# Designing an antibody Fv against the CSF-1 receptor

The target is an Ig-like C2-type domain of the human macrophage colony-stimulating factor 1 receptor.

Target sequence: PWNVLAQEVVVFEDQDALLPCLLTDPVLEAGVSLVRVRGRPLMRHTNYSFSPWHGFTIHRAKFIQSQDYQCSALMGGRKVMSISIRLKVQK

Starting Fv, numbered sequentially along each chain: VH: EVQLVQSGAEVKKPGASVKVSCKASGYTFNSYDIHWVRQAPGQGLEWIGGIILLFGKTKYRRKFQGRVTMTADTSTSTVYMELSSLRSEDTAVYYCTRAHILHPSHGFDYWGQGTLVTVSS VL: DVQVTQSPSSLSASVGDRVTITCRSSQSLTFSNGFNYLSWYLHKPGKAPQLLIYGASSRASGVPDRFSGSGSGTDFTLTISSLQPEDFATYYCLQNYSLQYTFGQGTKVEIK

Structure prediction before any mutation:
Amino acid sequence: PWNVLAQEVVVFEDQDALLPCLLTDPVLEAGVSLVRVRGRPLMRHTNYSFSPWHGFTIHRAKFIQSQDYQCSALMGGRKVMSISIRLKVQK
Amino acid sequence: EVQLVQSGAEVKKPGASVKVSCKASGYTFNSYDIHWVRQAPGQGLEWIGGIILLFGKTKYRRKFQGRVTMTADTSTSTVYMELSSLRSEDTAVYYCTRAHILHPSHGFDYWGQGTLVTVSS
Amino acid sequence: DVQVTQSPSSLSASVGDRVTITCRSSQSLTFSNGFNYLSWYLHKPGKAPQLLIYGASSRASGVPDRFSGSGSGTDFTLTISSLQPEDFATYYCLQNYSLQYTFGQGTKVEIK
Repeated sequence: PWNVLAQEVVVFEDQDALLPCLLTDPVLEAGVSLVRVRGRPLMRHTNYSFSPWHGFTIHRAKFIQSQDYQCSALMGGRKVMSISIRLKVQK
Repeated sequence: EVQLVQSGAEVKKPGASVKVSCKASGYTFNSYDIHWVRQAPGQGLEWIGGIILLFGKTKYRRKFQGRVTMTADTSTSTVYMELSSLRSEDTAVYYCTRAHILHPSHGFDYWGQGTLVTVSS
Repeated sequence: DVQVTQSPSSLSASVGDRVTITCRSSQSLTFSNGFNYLSWYLHKPGKAPQLLIYGASSRASGVPDRFSGSGSGTDFTLTISSLQPEDFATYYCLQNYSLQYTFGQGTKVEIK
């Protein structure tokens, strides 16, 4: 149910980074999350938000957060993953 | 200073269309969505839809799907809402308002002054 | 669609009273990061609505300290600690958790 509008996002450190994965369905029942490509969820202190209109925003992005991410939603008891979005955070 | 300035009042007959404008100033136009909200006499606030200026995408409340169109002119920082096939129950004050694309929990922080649309036979 | 219901629909109060308005959602409005997608607005006839509280509990810029918000999940509350003459208005909650934004039906606060 993901529509990815850009596969690469470049920001400077401490800027907000929008990862533009938009939901095509109004399915919020199972929640959504941002997943790093190596399969681990974002750390508890990662400051991010979500809008089904815009996707995930990583607030005040740090250089160490530069990597590939996927958007995840739970639909019918299954995780549905977006294609990858590469985040480059420049110093 | 942030401002959203709307076009003036309109009087329309049933079956006509109305197009209301909302000119934004005082902020980075693409950093915010523009939403439209109306209030009919004796009724509460009703969300109509919005336009994501950054992506050129629109989302409409289902009951207005097929009758409403939202467009933007980035060169003038103006958003338009057109409502077609007007009926008497569309008589309302129509407001534009903005929402920050990066801070979705922040709600609608600035509002236009409102545009009265009267639909009468 | 996510439904939000306010209580009461109207109330009468005197200047200085504490006023409490509730908003209940048919689904949780709290994301895993703790953000609440619920905001409160004040609306007077002939004027544009005014944002009071966003994120369930944060006061918008310029909003007096007497306004406070609380709640999470499905239950949210707006409190006016000491009602002032300018606070007689209709109050609305808004959920923007889903693709379809939904206002509550409103709570009219009238002078007693």

All structures and outcomes here are computed predictions, and none has been checked by experiment.

## The target's Phe50 strand and Leu18 patch

Step 1. VL Tyr37 hydrogen-bonds to the backbone of target Phe50. What does Y37S do?

Result: The predicted effect is negative. Ser37 has no lasting contact, and VL Leu99 loses its backbone bond to target Trp53, despite new bonds elsewhere. Serine is probably too short to reach the strand.

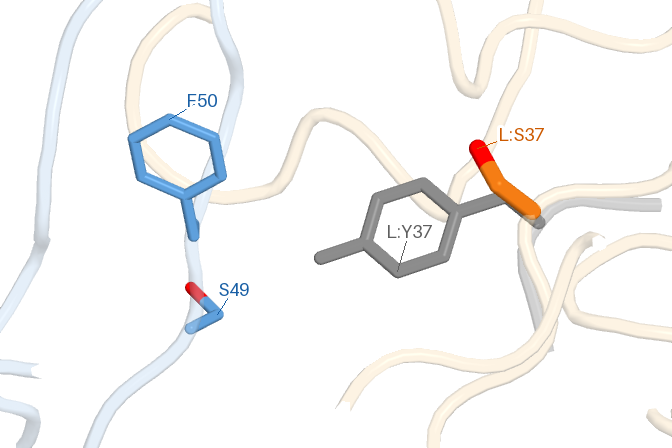
VL Y37S, with the old side chain gray, the new one orange, and target Ser49 and Phe50 blue. Only one of the repeated predictions is pictured each time, with dashes for its possible hydrogen bonds; the discussion ignores those that don't recur across predictions.

Step 2. VH Leu102 rests against target Asp16, Leu18 and Thr57, while VL Ser32 has no stable partner. How do VH L102Y and VL S32Y fare?

Result: The pair is probably damaging in the model. Tyr102 keeps those neighbors and Tyr32 reaches target Arg44 and Tyr48, but CDR-H2 contacts with target Leu5 and Pro20 thin out. The added bulk may shift the Fv.

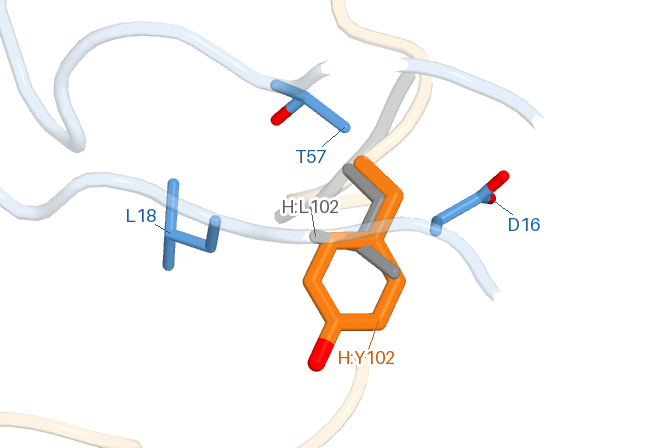
VH L102Y beside target Asp16, Leu18 and Thr57.

Step 3. VH Phe55 covers target Leu5, Leu18 and Pro20. What happens when F55R introduces a charge?

Result: It is predicted to be tolerated, without displacing the current lead. Arg55 retains Leu5 and bonds to the backbone of target Trp53, perhaps offsetting lost hydrophobic contact.

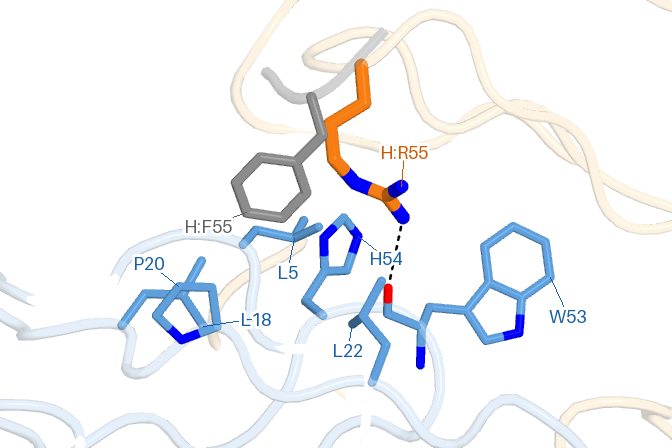
VH F55R with target Leu5, Leu18, Pro20 and Trp53.

## Around target Trp53 and His54

Step 4. VH Gly50, in CDR-H2, only grazes target Trp53. What comes of adding a side chain with G50I?

Result: This is expected to hurt. Ile50 meets Trp53, but VH His35 loses touch with that ring, suggesting that the branched side chain crowds the pocket.

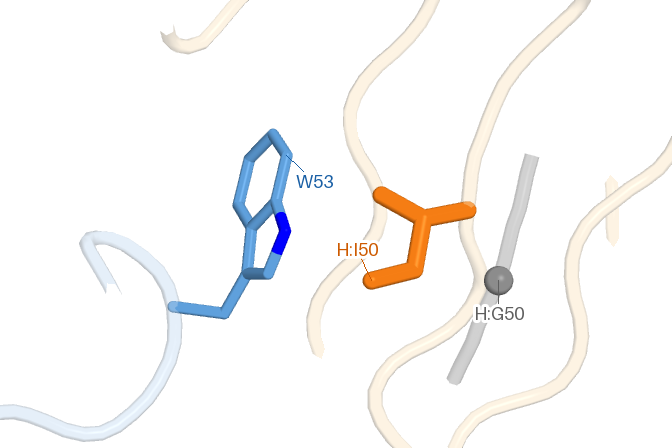
VH G50I next to target Trp53.

Step 5. VH Asp33 hydrogen-bonds to target His54, and VH Pro104 touches target Ser51. What follows from D33E with P104L?

Result: The predicted effect is strongly negative. No reliable bound arrangement emerges, so contacts cannot explain it. The longer glutamate may misplace its carboxylate, but either mutation could be responsible.

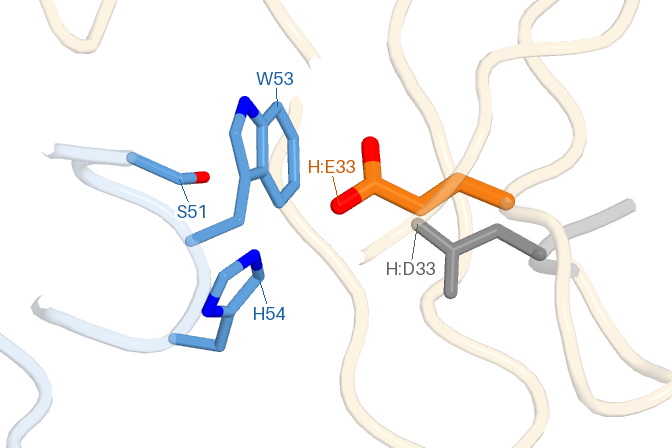
VH D33E with target Ser51, Trp53 and His54.

## CDR-L1 and the center of the interface

Step 6. In CDR-L1, VL Asn33 bonds to the backbone of target Tyr48, and VL Phe35 touches target Ser49. What do N33W and F35Y do together?

Result: They are predicted to be advantageous, and both enter the current lead. Trp33 lies along target His45 to Tyr48 and bonds to the Thr46 backbone, while Tyr35 adds a hydrogen bond to target Asn47. The broad ring, the new hydroxyl or both may contribute.

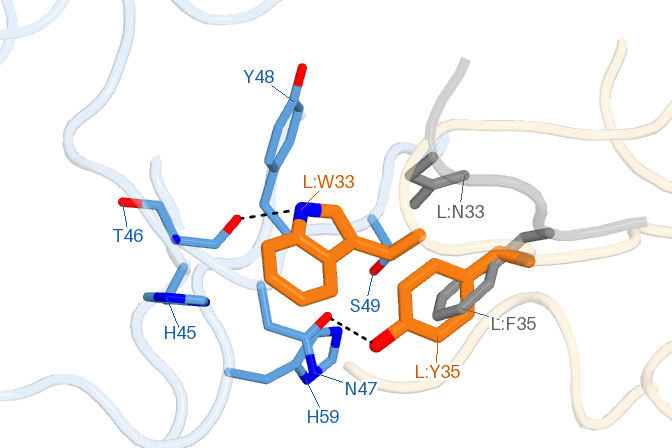
VL N33W and F35Y along target His45 to Ser49.

Step 7. VH Ala99 has no regular target partner, whereas VL Trp33 spans target His45 to Tyr48. What if VH A99N accompanies VL W33N?

Result: The predicted effect is neutral, and neither is kept. VH Asn99 stays off the target, and VL Asn33 recovers its Tyr48 bond. New contacts, such as VH Asp33 against target Trp53, may compensate for the reversion.

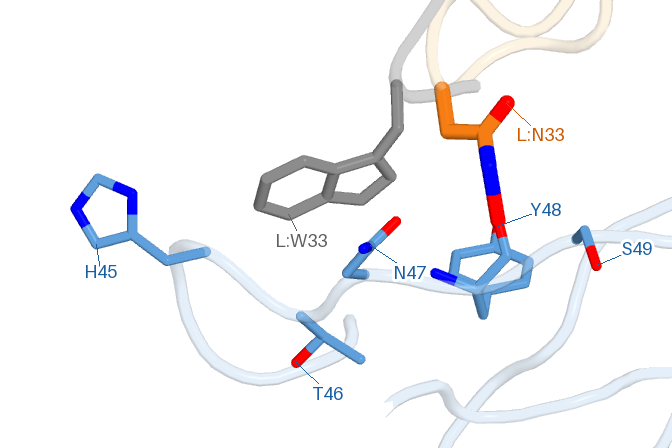
VL W33N beside target His45 to Ser49.

Step 8. VH Asp33 bonds to target His54, and VL Tyr97 to the backbone of target Glu29. How does the design respond to VH D33S with VL Y97M?

Result: The combination is predicted to be damaging. Ser33 loses hold of the target, and Met97 merely brushes target Leu28 and Pro52. Either missing hydrogen bond could account for the decline.

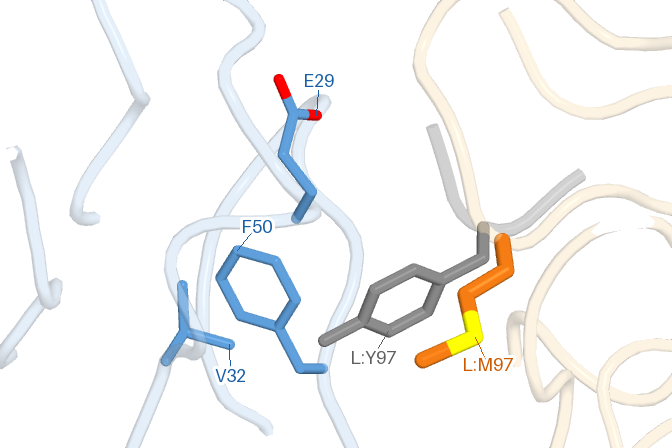
VL Y97M with target Glu29, Val32 and Phe50.

Step 9. VL Trp33 still lines target His45 to Tyr48. What does W33N do alone?

Result: It is expected to hurt. Asn33 bonds to the Tyr48 backbone, but bonds from VL Tyr35 to target Asn47 and VH His103 to target Asp16 disappear. Asparagine may seat the loop less favorably, a cost that VH A99N apparently masks in step 7.

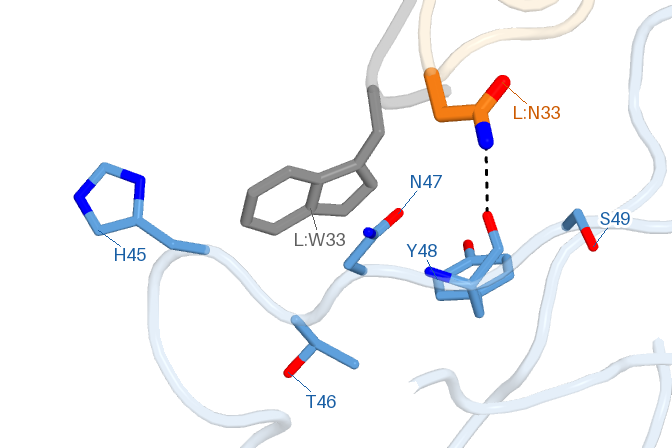
VL W33N with target His45, Thr46, Asn47 and Tyr48.

Step 10. VH Asp33 and VL Tyr37 hydrogen-bond to target His54 and Phe50, respectively. What about VH D33T with VL Y37S?

Result: This is predicted to be severely damaging, and the model finds no dependable complex. The drop exceeds that of Y37S in step 1, suggesting that Asp33 matters too, although the backgrounds differ.

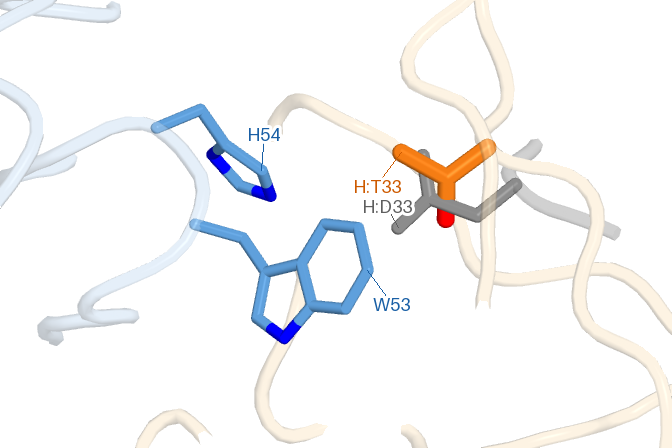
VH D33T near target Trp53 and His54.

## The pocket for target Trp53 and its surroundings

Step 11. VL Tyr101, in CDR-L3, leans on target Trp53. What is the effect of Y101M?

Result: It is predicted to be tolerated, but is not carried forward. Met101 also meets Trp53, so a flexible nonpolar chain can apparently replace the ring.

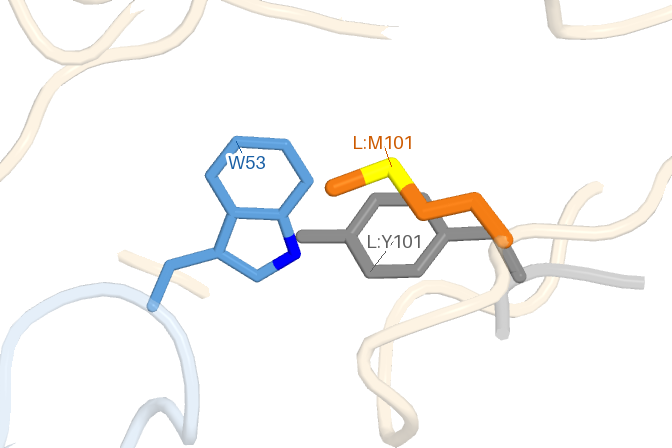
VL Y101M beside target Trp53.

Step 12. VH Phe55 contacts target Leu5, Leu18, Pro20 and Leu22, and VL Trp33 covers target His45 to Tyr48. How do VH F55Y and VL W33M fare?

Result: Little change is expected, and the current lead stands. Tyr55 keeps Leu5 and Pro20, while Met33 makes no persistent contact. The tryptophan's contacts seem dispensable, or else a new bond from VH Lys59 to the backbone of target Leu23 compensates.

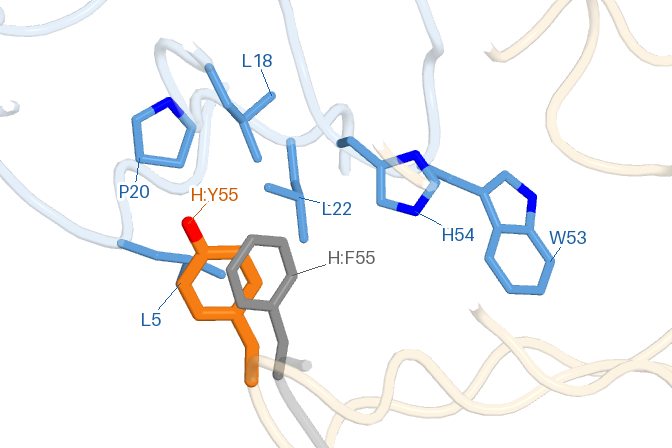
VH F55Y with target Leu5, Leu18, Pro20 and Leu22.

Step 13. VH His35, in CDR-H1, borders target Trp53. What does H35I bring?

Result: The predicted effect is positive, and Ile35 joins the current lead. It touches Trp53, as VH Asp33 now does too. A nonpolar wall probably suits the indole ring better than polar histidine.

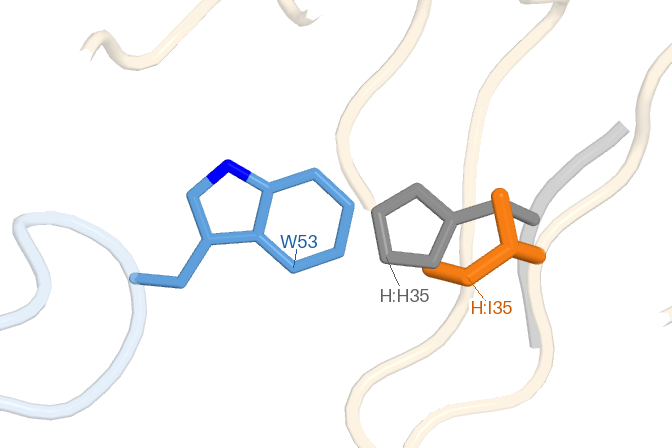
VH H35I against target Trp53.

## The VL loops and CDR-H3

Step 14. VL Phe31 nestles among target Tyr48, Ser49, Phe50 and Phe56, and VL Trp33 follows target His45 to Asn47. What happens with F31Y and W33N?

Result: Together they are expected to hurt. Tyr31 touches only target Val32 and Phe50, Asn33 returns to Tyr48, and VL Tyr35 loses Asn47. Since W33N is unfavorable alone, the added hydroxyl need not be the cause.

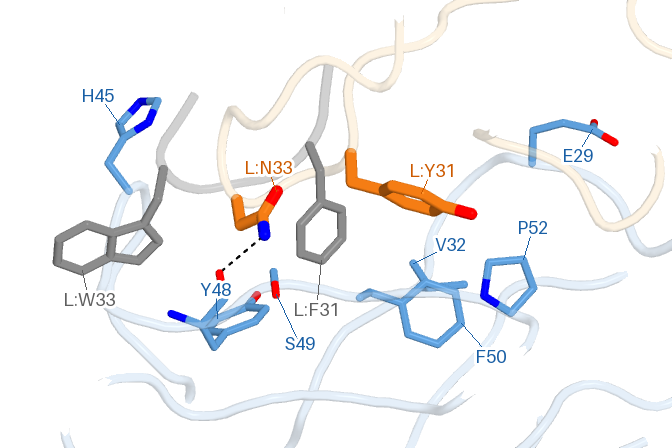
VL F31Y and W33N with target Val32, His45, Tyr48 and Phe50.

Step 15. VL Trp33 and Tyr97 bond to the target backbone at Thr46 and Glu29, respectively. What do W33H and Y97I change?

Result: The pair is predicted to be tolerated, leaving the current lead in place. His33 preserves the Thr46 bond, plausibly through its own ring NH. Ile97 only skims target Glu29 and Pro52, suggesting that the tyrosine's bond is optional.

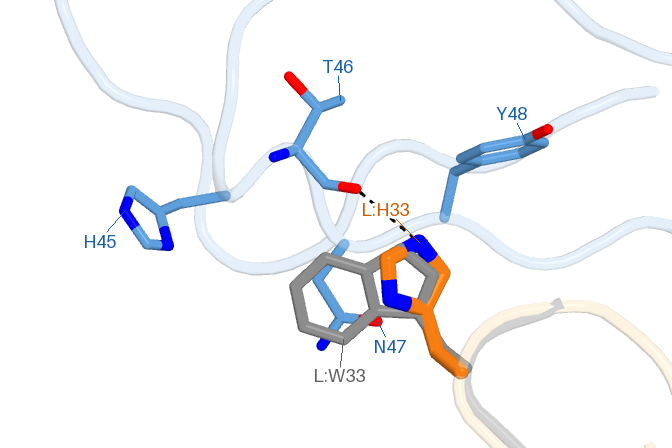
VL W33H along target His45 to Tyr48.

Step 16. VH Pro104 touches target Ser51, and VL Phe31 contacts target Tyr48 to Phe50 and Phe56. Where do VH P104Y and VL F31I take the design?

Result: The predicted effect is negative. Tyr104 extends to target Trp53 and His54, while Ile31 keeps only target Ser49. Lost aromatic contact or crowding near His54 could explain it.

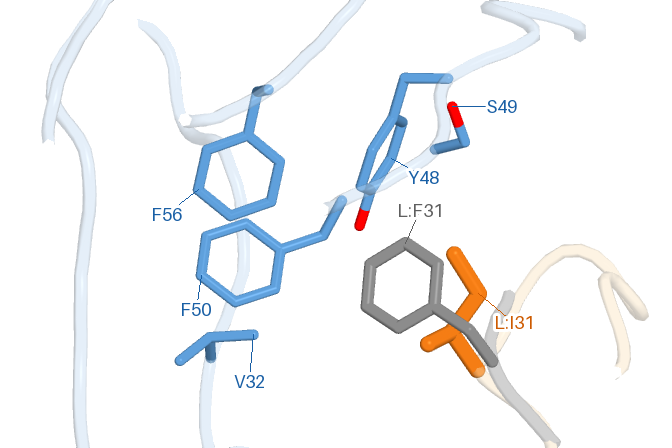
VL F31I with target Tyr48, Ser49, Phe50 and Phe56.

Step 17. VL Tyr35 bonds to target Asn47, and VL Leu99 sits against target Pro26 and Pro52. What follows from Y35F with L99I?

Result: The prediction is about level, and neither is retained. Phe35 touches only target Ser49. Ile99 loses Pro26 but keeps Pro52 and the backbone bonds to target Glu29 and Trp53, which may matter more than side-chain shape.

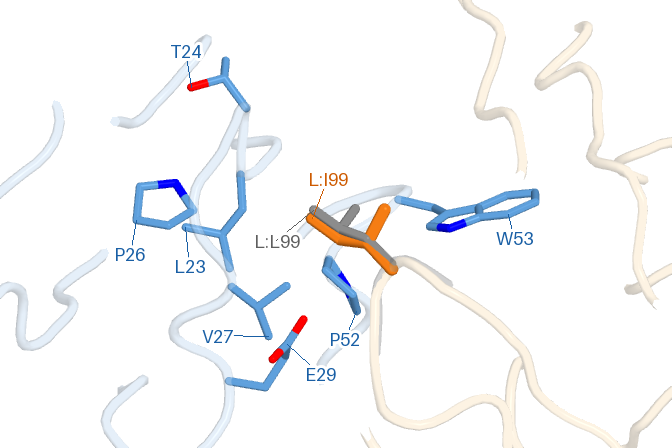
VL L99I with target Pro26, Glu29, Pro52 and Trp53.

Step 18. VH Pro104 meets target Ser51, and VL Trp33 runs along target His45 to Asn47. How do VH P104H and VL W33L fare?

Result: They are expected to help, and both enter the current lead. His104 still touches Ser51, while Leu33 has no stable target partner. These contacts do not explain the gain, and neither mutation can be credited alone.

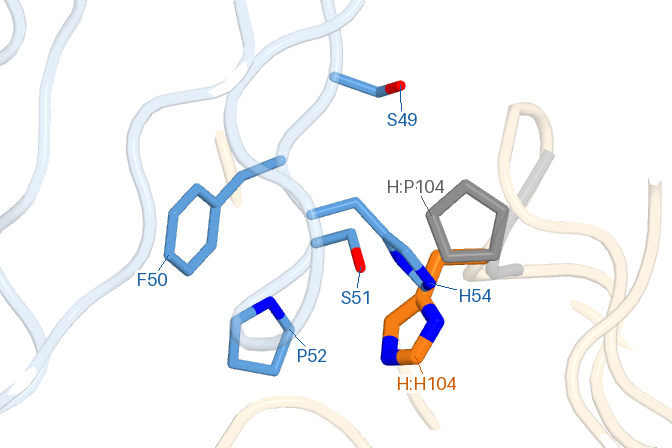
VH P104H with target Ser49 to Pro52 and His54.

## What this target wants from a binder

The best design comes from step 18 and is predicted to be far better than the start. It carries VH H35I and P104H with VL N33L and F35Y.

Final Fv: VH: EVQLVQSGAEVKKPGASVKVSCKASGYTFNSYDIIWVRQAPGQGLEWIGGIILLFGKTKYRRKFQGRVTMTADTSTSTVYMELSSLRSEDTAVYYCTRAHILHHSHGFDYWGQGTLVTVSS VL: DVQVTQSPSSLSASVGDRVTITCRSSQSLTFSLGYNYLSWYLHKPGKAPQLLIYGASSRASGVPDRFSGSGSGTDFTLTISSLQPEDFATYYCLQNYSLQYTFGQGTKVEIK

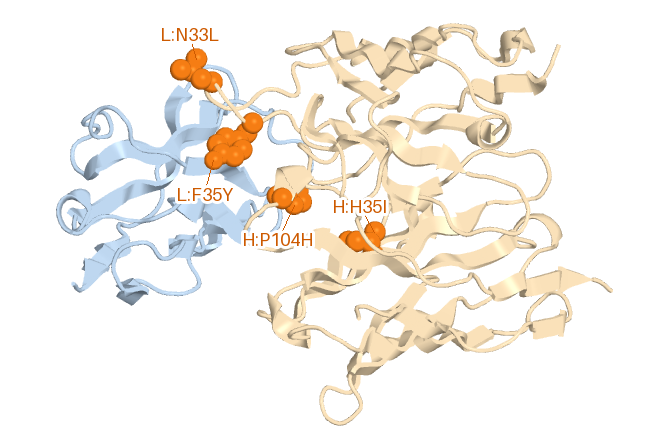
The final complex, with the target pale blue, the binder pale orange, and side chains that differ from the start as orange spheres.

The predictions favor a largely nonpolar pocket for target Trp53, built from VH Ile35, Trp47 and Ile52, with tyrosine or methionine at VL 101. They also favor keeping the hydrogen bonds from VH Asp33 to target His54 and from VL Tyr37 to the backbone of target Phe50.

On the flanks, the preferred design sets VL Phe31 among the target's aromatic rings, VH Leu102 against target Leu18, and VH His103 opposite target Asp16. VH 55 and VL 35, 97 and 99 look more permissive. VL 33 accepts several residues, with leucine faring best when paired with VH His104.

The predictions argue against isoleucine at VH 50, serine at VL 37 and, generally, asparagine at VL 33. Replacing VH Asp33 or VL Phe31, or putting leucine or tyrosine at VH 104, also looks risky, though that evidence comes only from paired mutations.